# Fitting a minibinder to an Rrf2 family regulator

How can a few helices grip a surface that mixes small side chains, exposed backbone and flexible positive charges? Nonpolar patches need close cover, while polar groups need partners to replace the water they lose. That was the problem posed by this site, a set of short strands and loops on an Rrf2 family transcriptional regulator from Gemmatimonadota.

The target sequence was: MILSSTAEYALRAILYLAERGANGPVPAAEVSAALKIPPNYLGKILHELARSKILTSSRGKRGGFVLAVKPDRLPLLKVVSLFDDFSQERRCLLGRNRCNDHNPCLVHDRWRDVSEQVTTFFRETTVGDLLKQTPG

The 90-residue binder started as: GIEEYLDEADEILESPDYANRMYDLFDKLKGELSDEAWSSFVYVYMTIVQAKENGASLDAALETLDRMREAGFDPEVVDRMERTVRRYAQ

Predicted complex (target, then binder):
Amino acid sequence: MILSSTAEYALRAILYLAERGANGPVPAAEVSAALKIPPNYLGKILHELARSKILTSSRGKRGGFVLAVKPDRLPLLKVVSLFDDFSQERRCLLGRNRCNDHNPCLVHDRWRDVSEQVTTFFRETTVGDLLKQTPG
Amino acid sequence: GIEEYLDEADEILESPDYANRMYDLFDKLKGELSDEAWSSFVYVYMTIVQAKENGASLDAALETLDRMREAGFDPEVVDRMERTVRRYAQ
């Protein structure tokens, strides 16, 4: 998989909040139930998203999470990078320190090109773009 | 603090492009307010935007204002924010 389970859950949670949050704040329990993500695991994901100021929340009977960033201006990379390493520092497919742009292995350039395309996709695609693909 | 941005927030809410401009204000405020103040401001004003767009209930915003008072925010600031919330409760 291109994404860790945590990053995938984070994206699914953000999409749910962007869509359902039009009707007001969304409790963590609702997100957990809808996405079938364990509550403690989801809680950690949501708090990390809030720490990065992608979300905010308030406690109480009427509390829950709201997006603090416009979905059309929220690149997927900002979400997934909190949970996955999308940096170019992992340039070798096999993690070898000697394999880099200055001392490449046989597949280094091809792997770098794939990695750059993946990063570009996450940088240029927004949460808003994903919402437009699901009309209802 | 929050008081410095209340006039701007009010002006934004009366403009035709209120949702986009409010998101821009939230982003601007990230470095200007404490985390607690930013979170409270965003939560209240985002709830107002949702009410304006979709008729969402403002009860969560009112609850948040009560908690802001309990946390020691300036009562005059919170009272002003509450008047704004109630204006859009129609």
């Amino acid at each position: 998989m291109i994404l860790s389970s945590t990053a995938e859950y984070a994206l699914r949670a953000i999409l749910y909040l962007a869509e359902r949050g039009a009707n007001g704040p969304v409790p963590a329990a609702e997100v957990s139930a809808a996405l079938k993500i364990p509550p403690n695991y989801l809680g950690k994901i949501l708090h990390e998203l809030a720490r990065s100021k992608i979300l905010t929340s308030s406690r109480g009977k009427r509390g829950g999470f709201v997006l603090a960033v416009k979905p059309d201006r929220l690149p997927l990379l900002k979400v997934v990078s909190l949970f996955d390493d999308f940096s170019q520092e992992r340039r070798c497919l096999l993690g070898r320190n000697r394999c880099n742009d200055h001392n490449p292995c046989l597949v280094h350039d091809r792997w770098r090109d794939v990695s750059e395309q993946v990063t570009t996709f996450f940088r240029e695609t927004t949460v808003g773009d994903l919402l437009k693909q699901t009309p209802g | 603090g929050i008081e410095e941005y209340l006039d701007e927030a009010d002006e934004i809410l009366e403009s035709p492009d209120y949702a986009n401009r409010m998101y821009d204000l939230f982003d601007k405020l990230k470095g200007e307010l404490s985390d607690e103040a930013w979170s409270s401001f965003v939560y209240v004003y985002m709830t107002i935007v949702q009410a304006k767009e979709n008729g969402a209930s403002l009860d969560a915003a009112l609850e948040t204002l009560d908690r802001m008072r309990e946390a020691g925010f300036d009562p005059e600031v919170v009272d002003r924010m509450e008047r704004t919330v109630r204006r859009y409760a129609q």

All structures and binding effects here were computed, and none was tested experimentally. Each variant was made from the best design so far and compared with it. Swaps always refer to the binder.

## D35→K

We began on binder helix 3, where D35 formed a salt bridge with the target's K53. In the D35→K variant, predicted recognition of the target was far poorer. The model found no reliable bound arrangement. The likely reason was charge reversal, which would turn an attraction into repulsion between lysines.

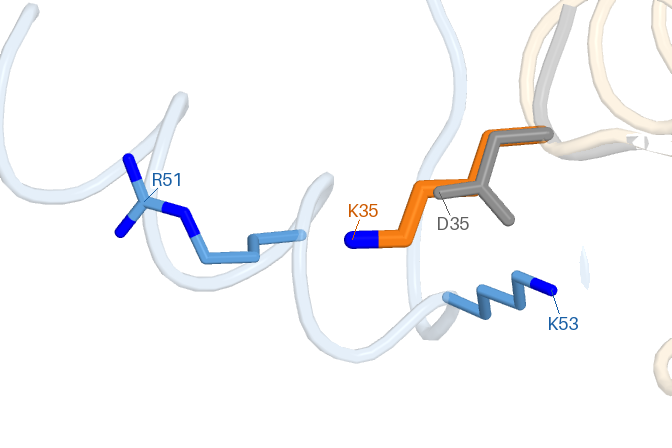
D35→K, laid onto the earlier design's pose near target R51 and K53, with the old side chain gray, the new one orange and target residues blue. These views use one predicted model apiece and draw its polar contacts as dashes; the text follows the consensus of the predictions, so the two can differ.

## W38→L

One turn along, W38 rested against the target's K53 and A68. In terms of predicted binding, W38→L made the binder far inferior to the best design so far. Its placement became uncertain. Leucine is also hydrophobic, but it probably could not span the lysine's carbon chain and the alanine as the broad indole ring had.

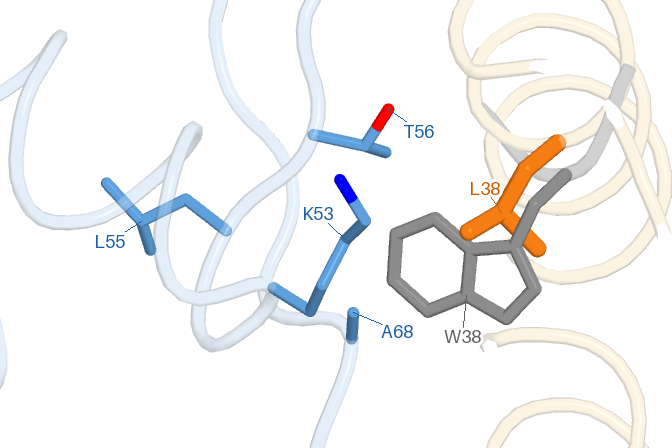
W38→L beside target K53, L55, T56 and A68.

## Y43→F

Y43, in the middle of helix 3, lay against the target's P25, T56, S57, S58, G64 and V66, and hydrogen-bonded to the G64 backbone. Consider Y43→F, which improved predicted binding and was carried forward.

The ring kept its neighbors except G64. The hydrogen bond went, as did a contact between binder A60 and target P25. Perhaps that bond had not repaid the cost of stripping water from the hydroxyl, leaving the ring as the useful part.

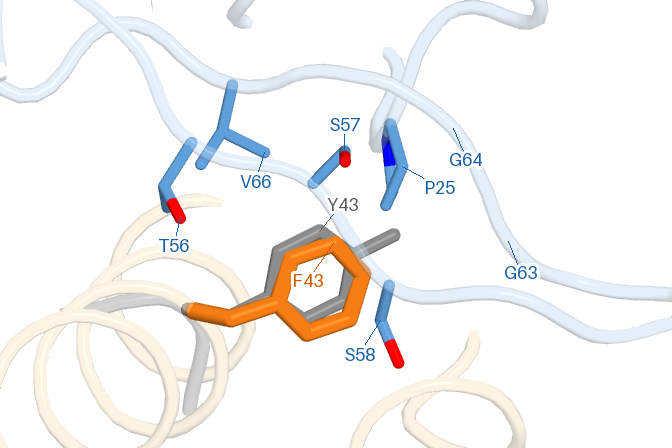
Y43→F among target P25, T56, S57, S58, G64 and V66.

## D35→N and F43→S

This variant neutralized the partner of target K53 and replaced the ring lying between target P25 and V66 with a small polar group. Together, D35→N and F43→S were a large loss for predicted binding. No dependable complex emerged. A missing salt bridge or an emptied packing site could each explain that, and the pair did not separate them.

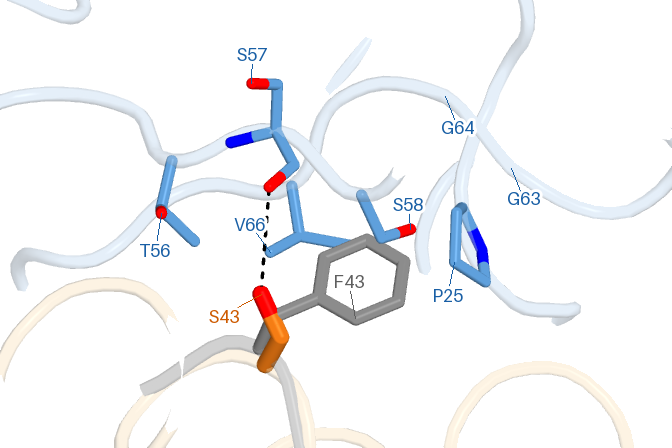
F43→S with target P25, T56, S57, S58 and V66.

## M46→A and Q50→E

Farther along helix 3, M46 covered the target's V66, while Q50 hydrogen-bonded to the backbone of target G21 and leaned on G24. In the M46→A and Q50→E variant, modeled recognition was poorer.

A46 only grazed target V66 and L67, and E50 scarcely reached G21 and A22. Binder N54 lost its bond to target A22 and binder N20 its packing against K70, although A60 regained target P25. Alanine was probably too short, and glutamate cannot normally donate a hydrogen bond to a backbone carbonyl. Either swap may have been responsible.

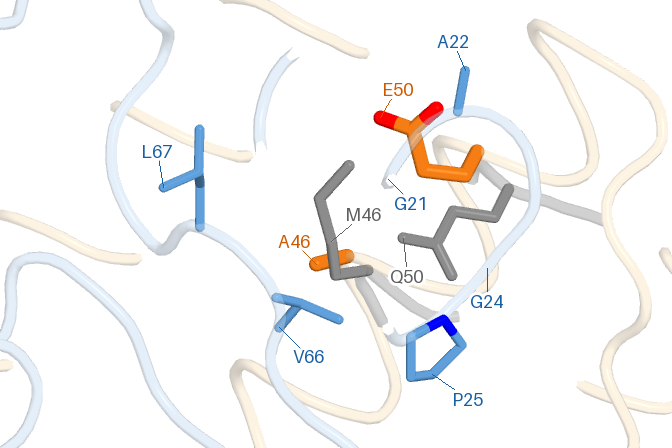
M46→A and Q50→E near target G21, A22, G24, V66 and L67.

## S39→E

Also on helix 3, S39 hydrogen-bonded to the target's T56. For binding, S39→E presumably left the binder inferior to the best design so far. A bond to T56 remained, now involving backbone. The long, charged side chain may have suited this close approach less well than a compact hydroxyl.

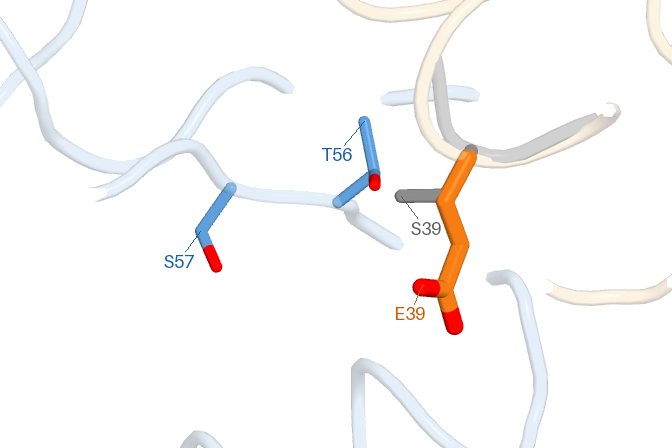
S39→E beside target T56 and S57.

## F43→M and Q50→N

Here the ring against target P25 and the strands became a flexible chain, and the amide bonded to target G21 was shortened. Take F43→M with Q50→N, which worsened predicted binding.

M43 kept the strand contacts but missed P25. N50 still bonded to G21 and touched A22 instead of G24. Binder S39 gained a bond to the target's S57 backbone, and binder A60 traded target R62 for P25. However, binder M46 lost target V66, and binder T64 lost its bond to target S58. These scattered changes suggested a shifted fit, attributable to neither swap alone.

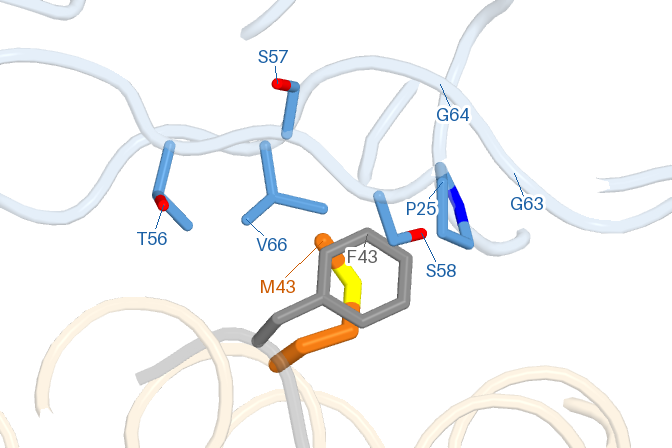
F43→M among target P25, T56, S57, S58 and V66.

## F26→W and F43→A

F26, on helix 2, touched the target's A68, while F43 covered target P25 and the neighboring strands. Enlarging one and trimming the other, F26→W with F43→A, was a large loss for computed binding. The model could not settle on a docking position. Alanine may have left a cavity, tryptophan may have crowded its surroundings, or both.

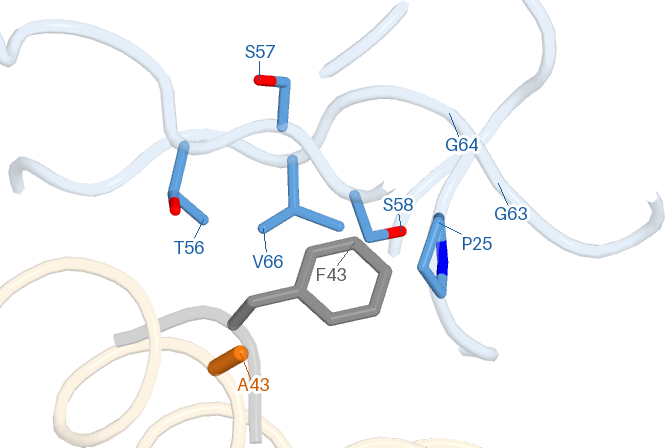
F43→A with target P25, T56, S57, S58 and V66.

## D35→Q and D59→T

These swaps neutralized two salt-bridging residues: D35, paired with target K53, and D59 on helix 4, paired with target R62. In the D35→Q and D59→T variant, recognition was predicted to be poorer.

Q35 hydrogen-bonded to K53, T59 still rested against R62, and binder K30 gained a backbone hydrogen bond with K53. Neutral contacts apparently preserved the arrangement without fully replacing the charge pairs, though the cost of each swap remained unknown.

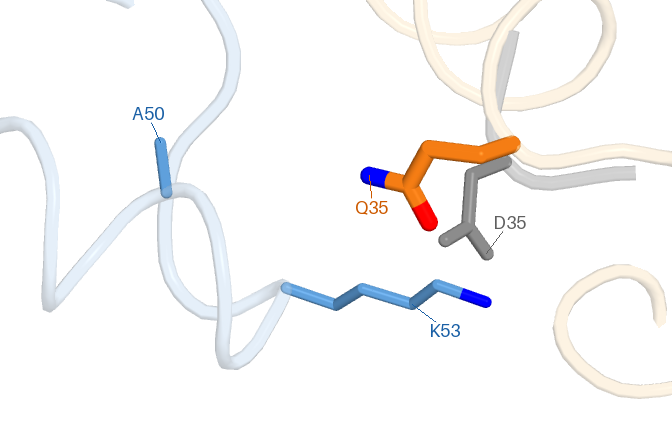
D35→Q near target A50 and K53.

## D35→E and F43→L

Both swaps here were conservative, lengthening the acid facing target K53 and keeping a hydrophobe against target P25 and V66. In modeled binding, D35→E with F43→L made the binder far inferior to the best design so far. No trustworthy complex was obtained. Charge and hydrophobicity alone were seemingly insufficient, so reach or shape probably mattered at one or both positions.

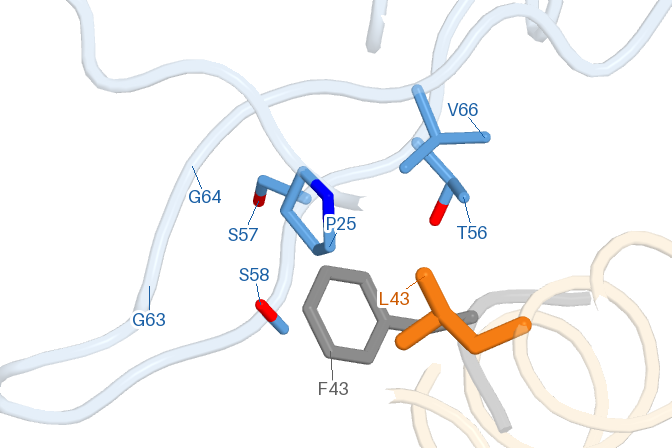
F43→L among target P25, T56, S57, S58 and V66.

## T47→V and R67→Q

T47, on helix 3, only brushed the target's P25. R67, on helix 4, hydrogen-bonded to target S58 and the backbone of target R59, but also lay against that arginine, bringing like charges close. Consider T47→V with R67→Q, which improved predicted binding and joined F43 in the best design so far.

V47 now sat against P25, and binder A60 recovered its contact there. Q67 kept the hydrogen bonds without the positive charge. Better nonpolar cover of the proline and relief of repulsion were both plausible reasons, but neither swap was tried alone.

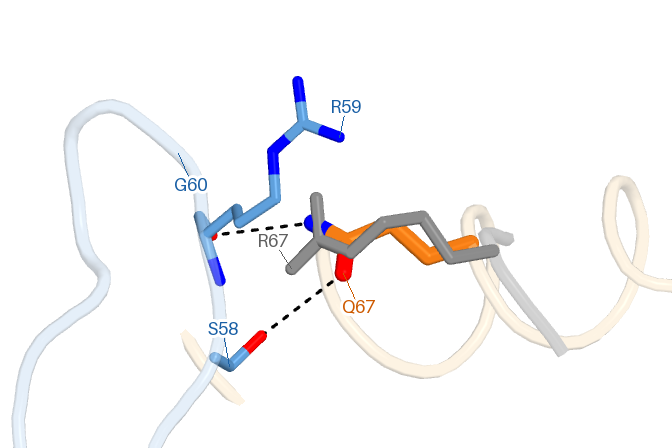
R67→Q beside target S58, R59 and G60.

## D24→G

Back on helix 2, D24 formed a salt bridge with the target's R73. D24→G came out roughly binding-neutral in the prediction and was not kept. Glycine made no lasting contact with the target. The bridge presumably added little, as often happens when water competes for exposed charges.

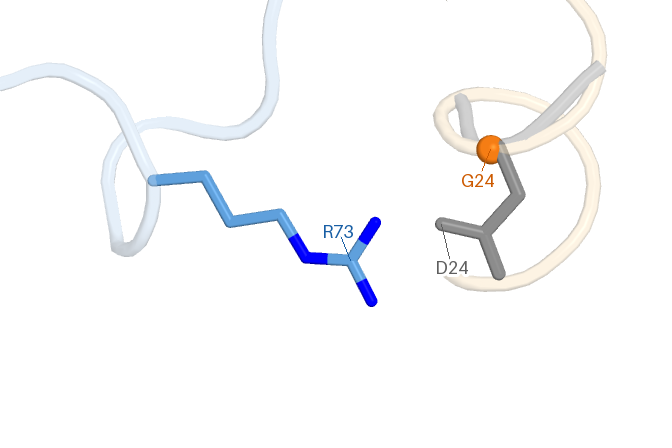
D24→G opposite target R73.

## E63→Q

E63, on helix 4, lay against the target's R62 and hydrogen-bonded to its backbone. In the E63→Q variant, predicted recognition was essentially intact, and the design retained E63. Glutamine kept those interactions, added a bond to the backbone of target R59 and touched G60. The extra contacts brought no clear benefit, perhaps because they only offset the loss of negative charge near a basic loop.

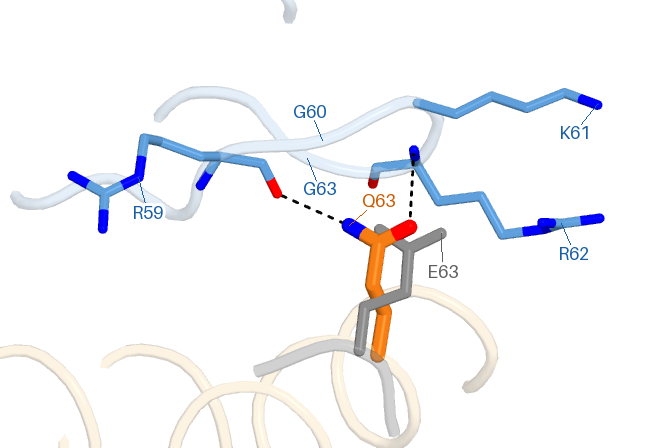
E63→Q along the target loop from R59 to G63.

## V42→N and F43→L

On helix 3, V42 touched the target's T56 and A68, next to the F43 ring on target P25 and the strands. In binding terms, V42→N with F43→L presumably made the binder far inferior to the best design so far. The bound geometry was left unresolved. A polar amide may have been costly to bury, and leucine may have fitted less well than a flat ring. Both variants containing L43 fared poorly, but each carried another swap.

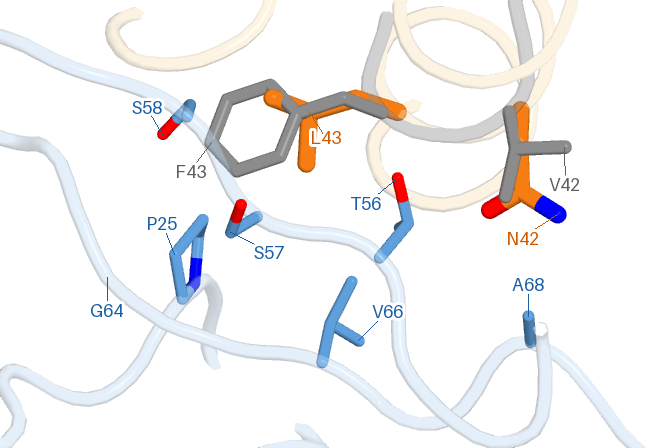
V42→N and F43→L against target P25, T56, S58, V66 and A68.

## D35→S

This variant put a short, neutral hydroxyl in place of the carboxylate paired with target K53. Take D35→S, which sharply worsened predicted binding. The model gave no convincing placement. Because this single swap introduced no positive charge, repulsion was evidently not needed for a large loss here. Serine probably lacked both the charge of aspartate and the reach that had let glutamine hydrogen-bond to K53.

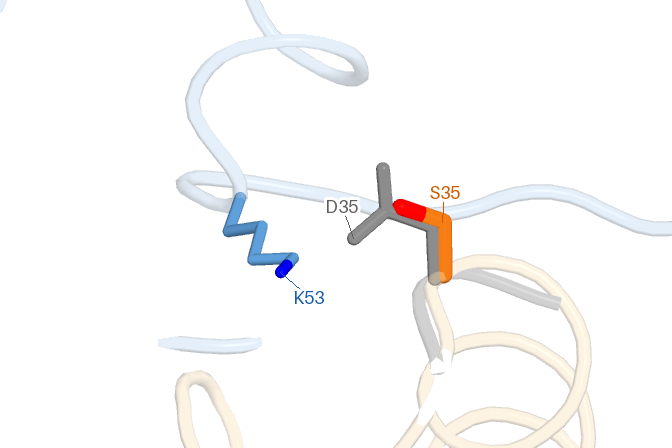
D35→S, laid onto the earlier design's pose beside target K53.

## M46→Y and D59→T

M46 covered the target's V66, and D59 formed its salt bridge with target R62. M46→Y with D59→T was a loss for predicted binding.

Y46 kept V66 and hydrogen-bonded to the backbone of target G21. Meanwhile, binder Q50 lost G21 and G24, and binder N54 lost its bond to target A22. T59 touched R62 without a charge pair. The bulky tyrosine may have displaced the neighboring amides, though the missing salt bridge could also have contributed.

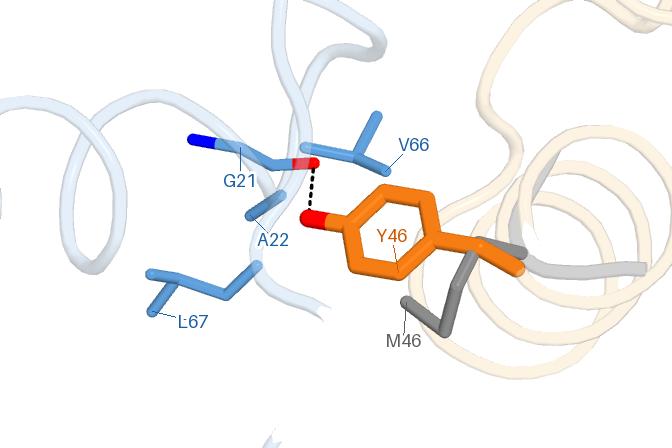
M46→Y near target G21, A22, V66 and L67.

## Y23→V

Y23, on helix 2, lay along the target's A68, V69 and K70. In the Y23→V variant, modeled recognition was far poorer. The binder had no well-defined position on the target. Valine was probably too short to cover that loop, and its branched shape also tends to suit helices less well.

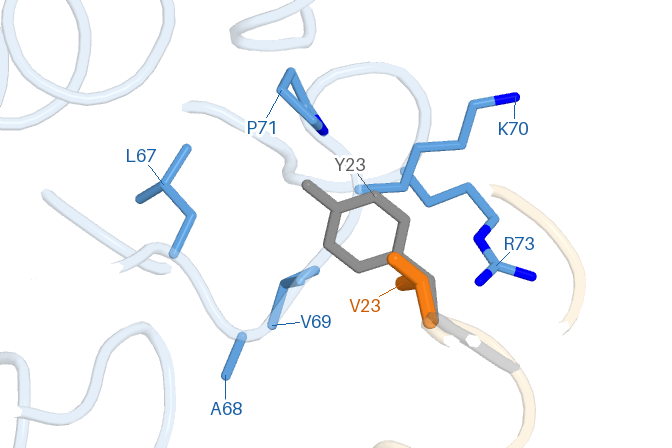
Y23→V, laid onto the earlier design's pose near target A68, V69 and K70.

## What this target wants from a binder

The best design overall carried Y43→F, T47→V and R67→Q. It was predicted to bind far better than the start, with a confidently modeled interface.

Its sequence was: GIEEYLDEADEILESPDYANRMYDLFDKLKGELSDEAWSSFVFVYMVIVQAKENGASLDAALETLDQMREAGFDPEVVDRMERTVRRYAQ

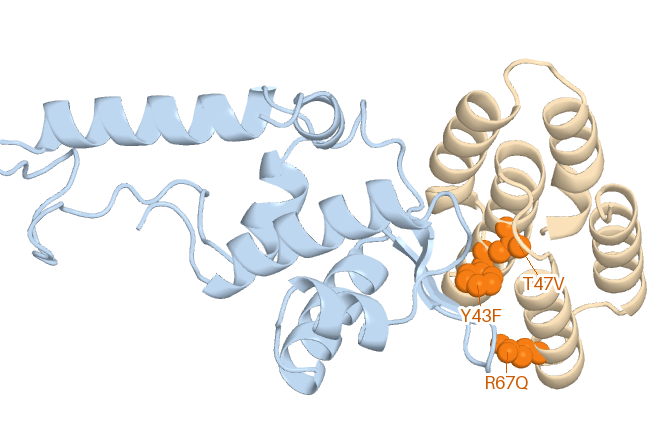
The final complex, with the target pale blue, the binder pale orange and side chains that differ from the start as orange spheres.

The predictions favored an interface centered on binder helix 3, with broad aromatic side chains on and beside it: F43 against target P25 and the strands, W38 across target K53 and A68, and Y23 along target A68 to K70. Shrinking W38 or Y23 was very costly. At position 43, phenylalanine outperformed tyrosine, and every nonaromatic replacement lost, though always alongside another swap. Paired swaps also supported, less directly, nonpolar V42, M46 and V47 around that ring.

Among polar positions, the predictions favored aspartate at 35 facing target K53 and a small serine at 39 beside target T56. More tentatively, they favored Q50 against the backbone of target G21, D59 facing target R62, and neutral Q67 near target R59. Binder positions 24 and 63 tolerated losing their charge, so the salt bridges were not equally valuable.

The changes to avoid, on this computed evidence, were trimming the large aromatics, removing the partner of target K53, placing positive charge against the target's basic residues, and gaining a hydrogen bond at the expense of neighboring contacts.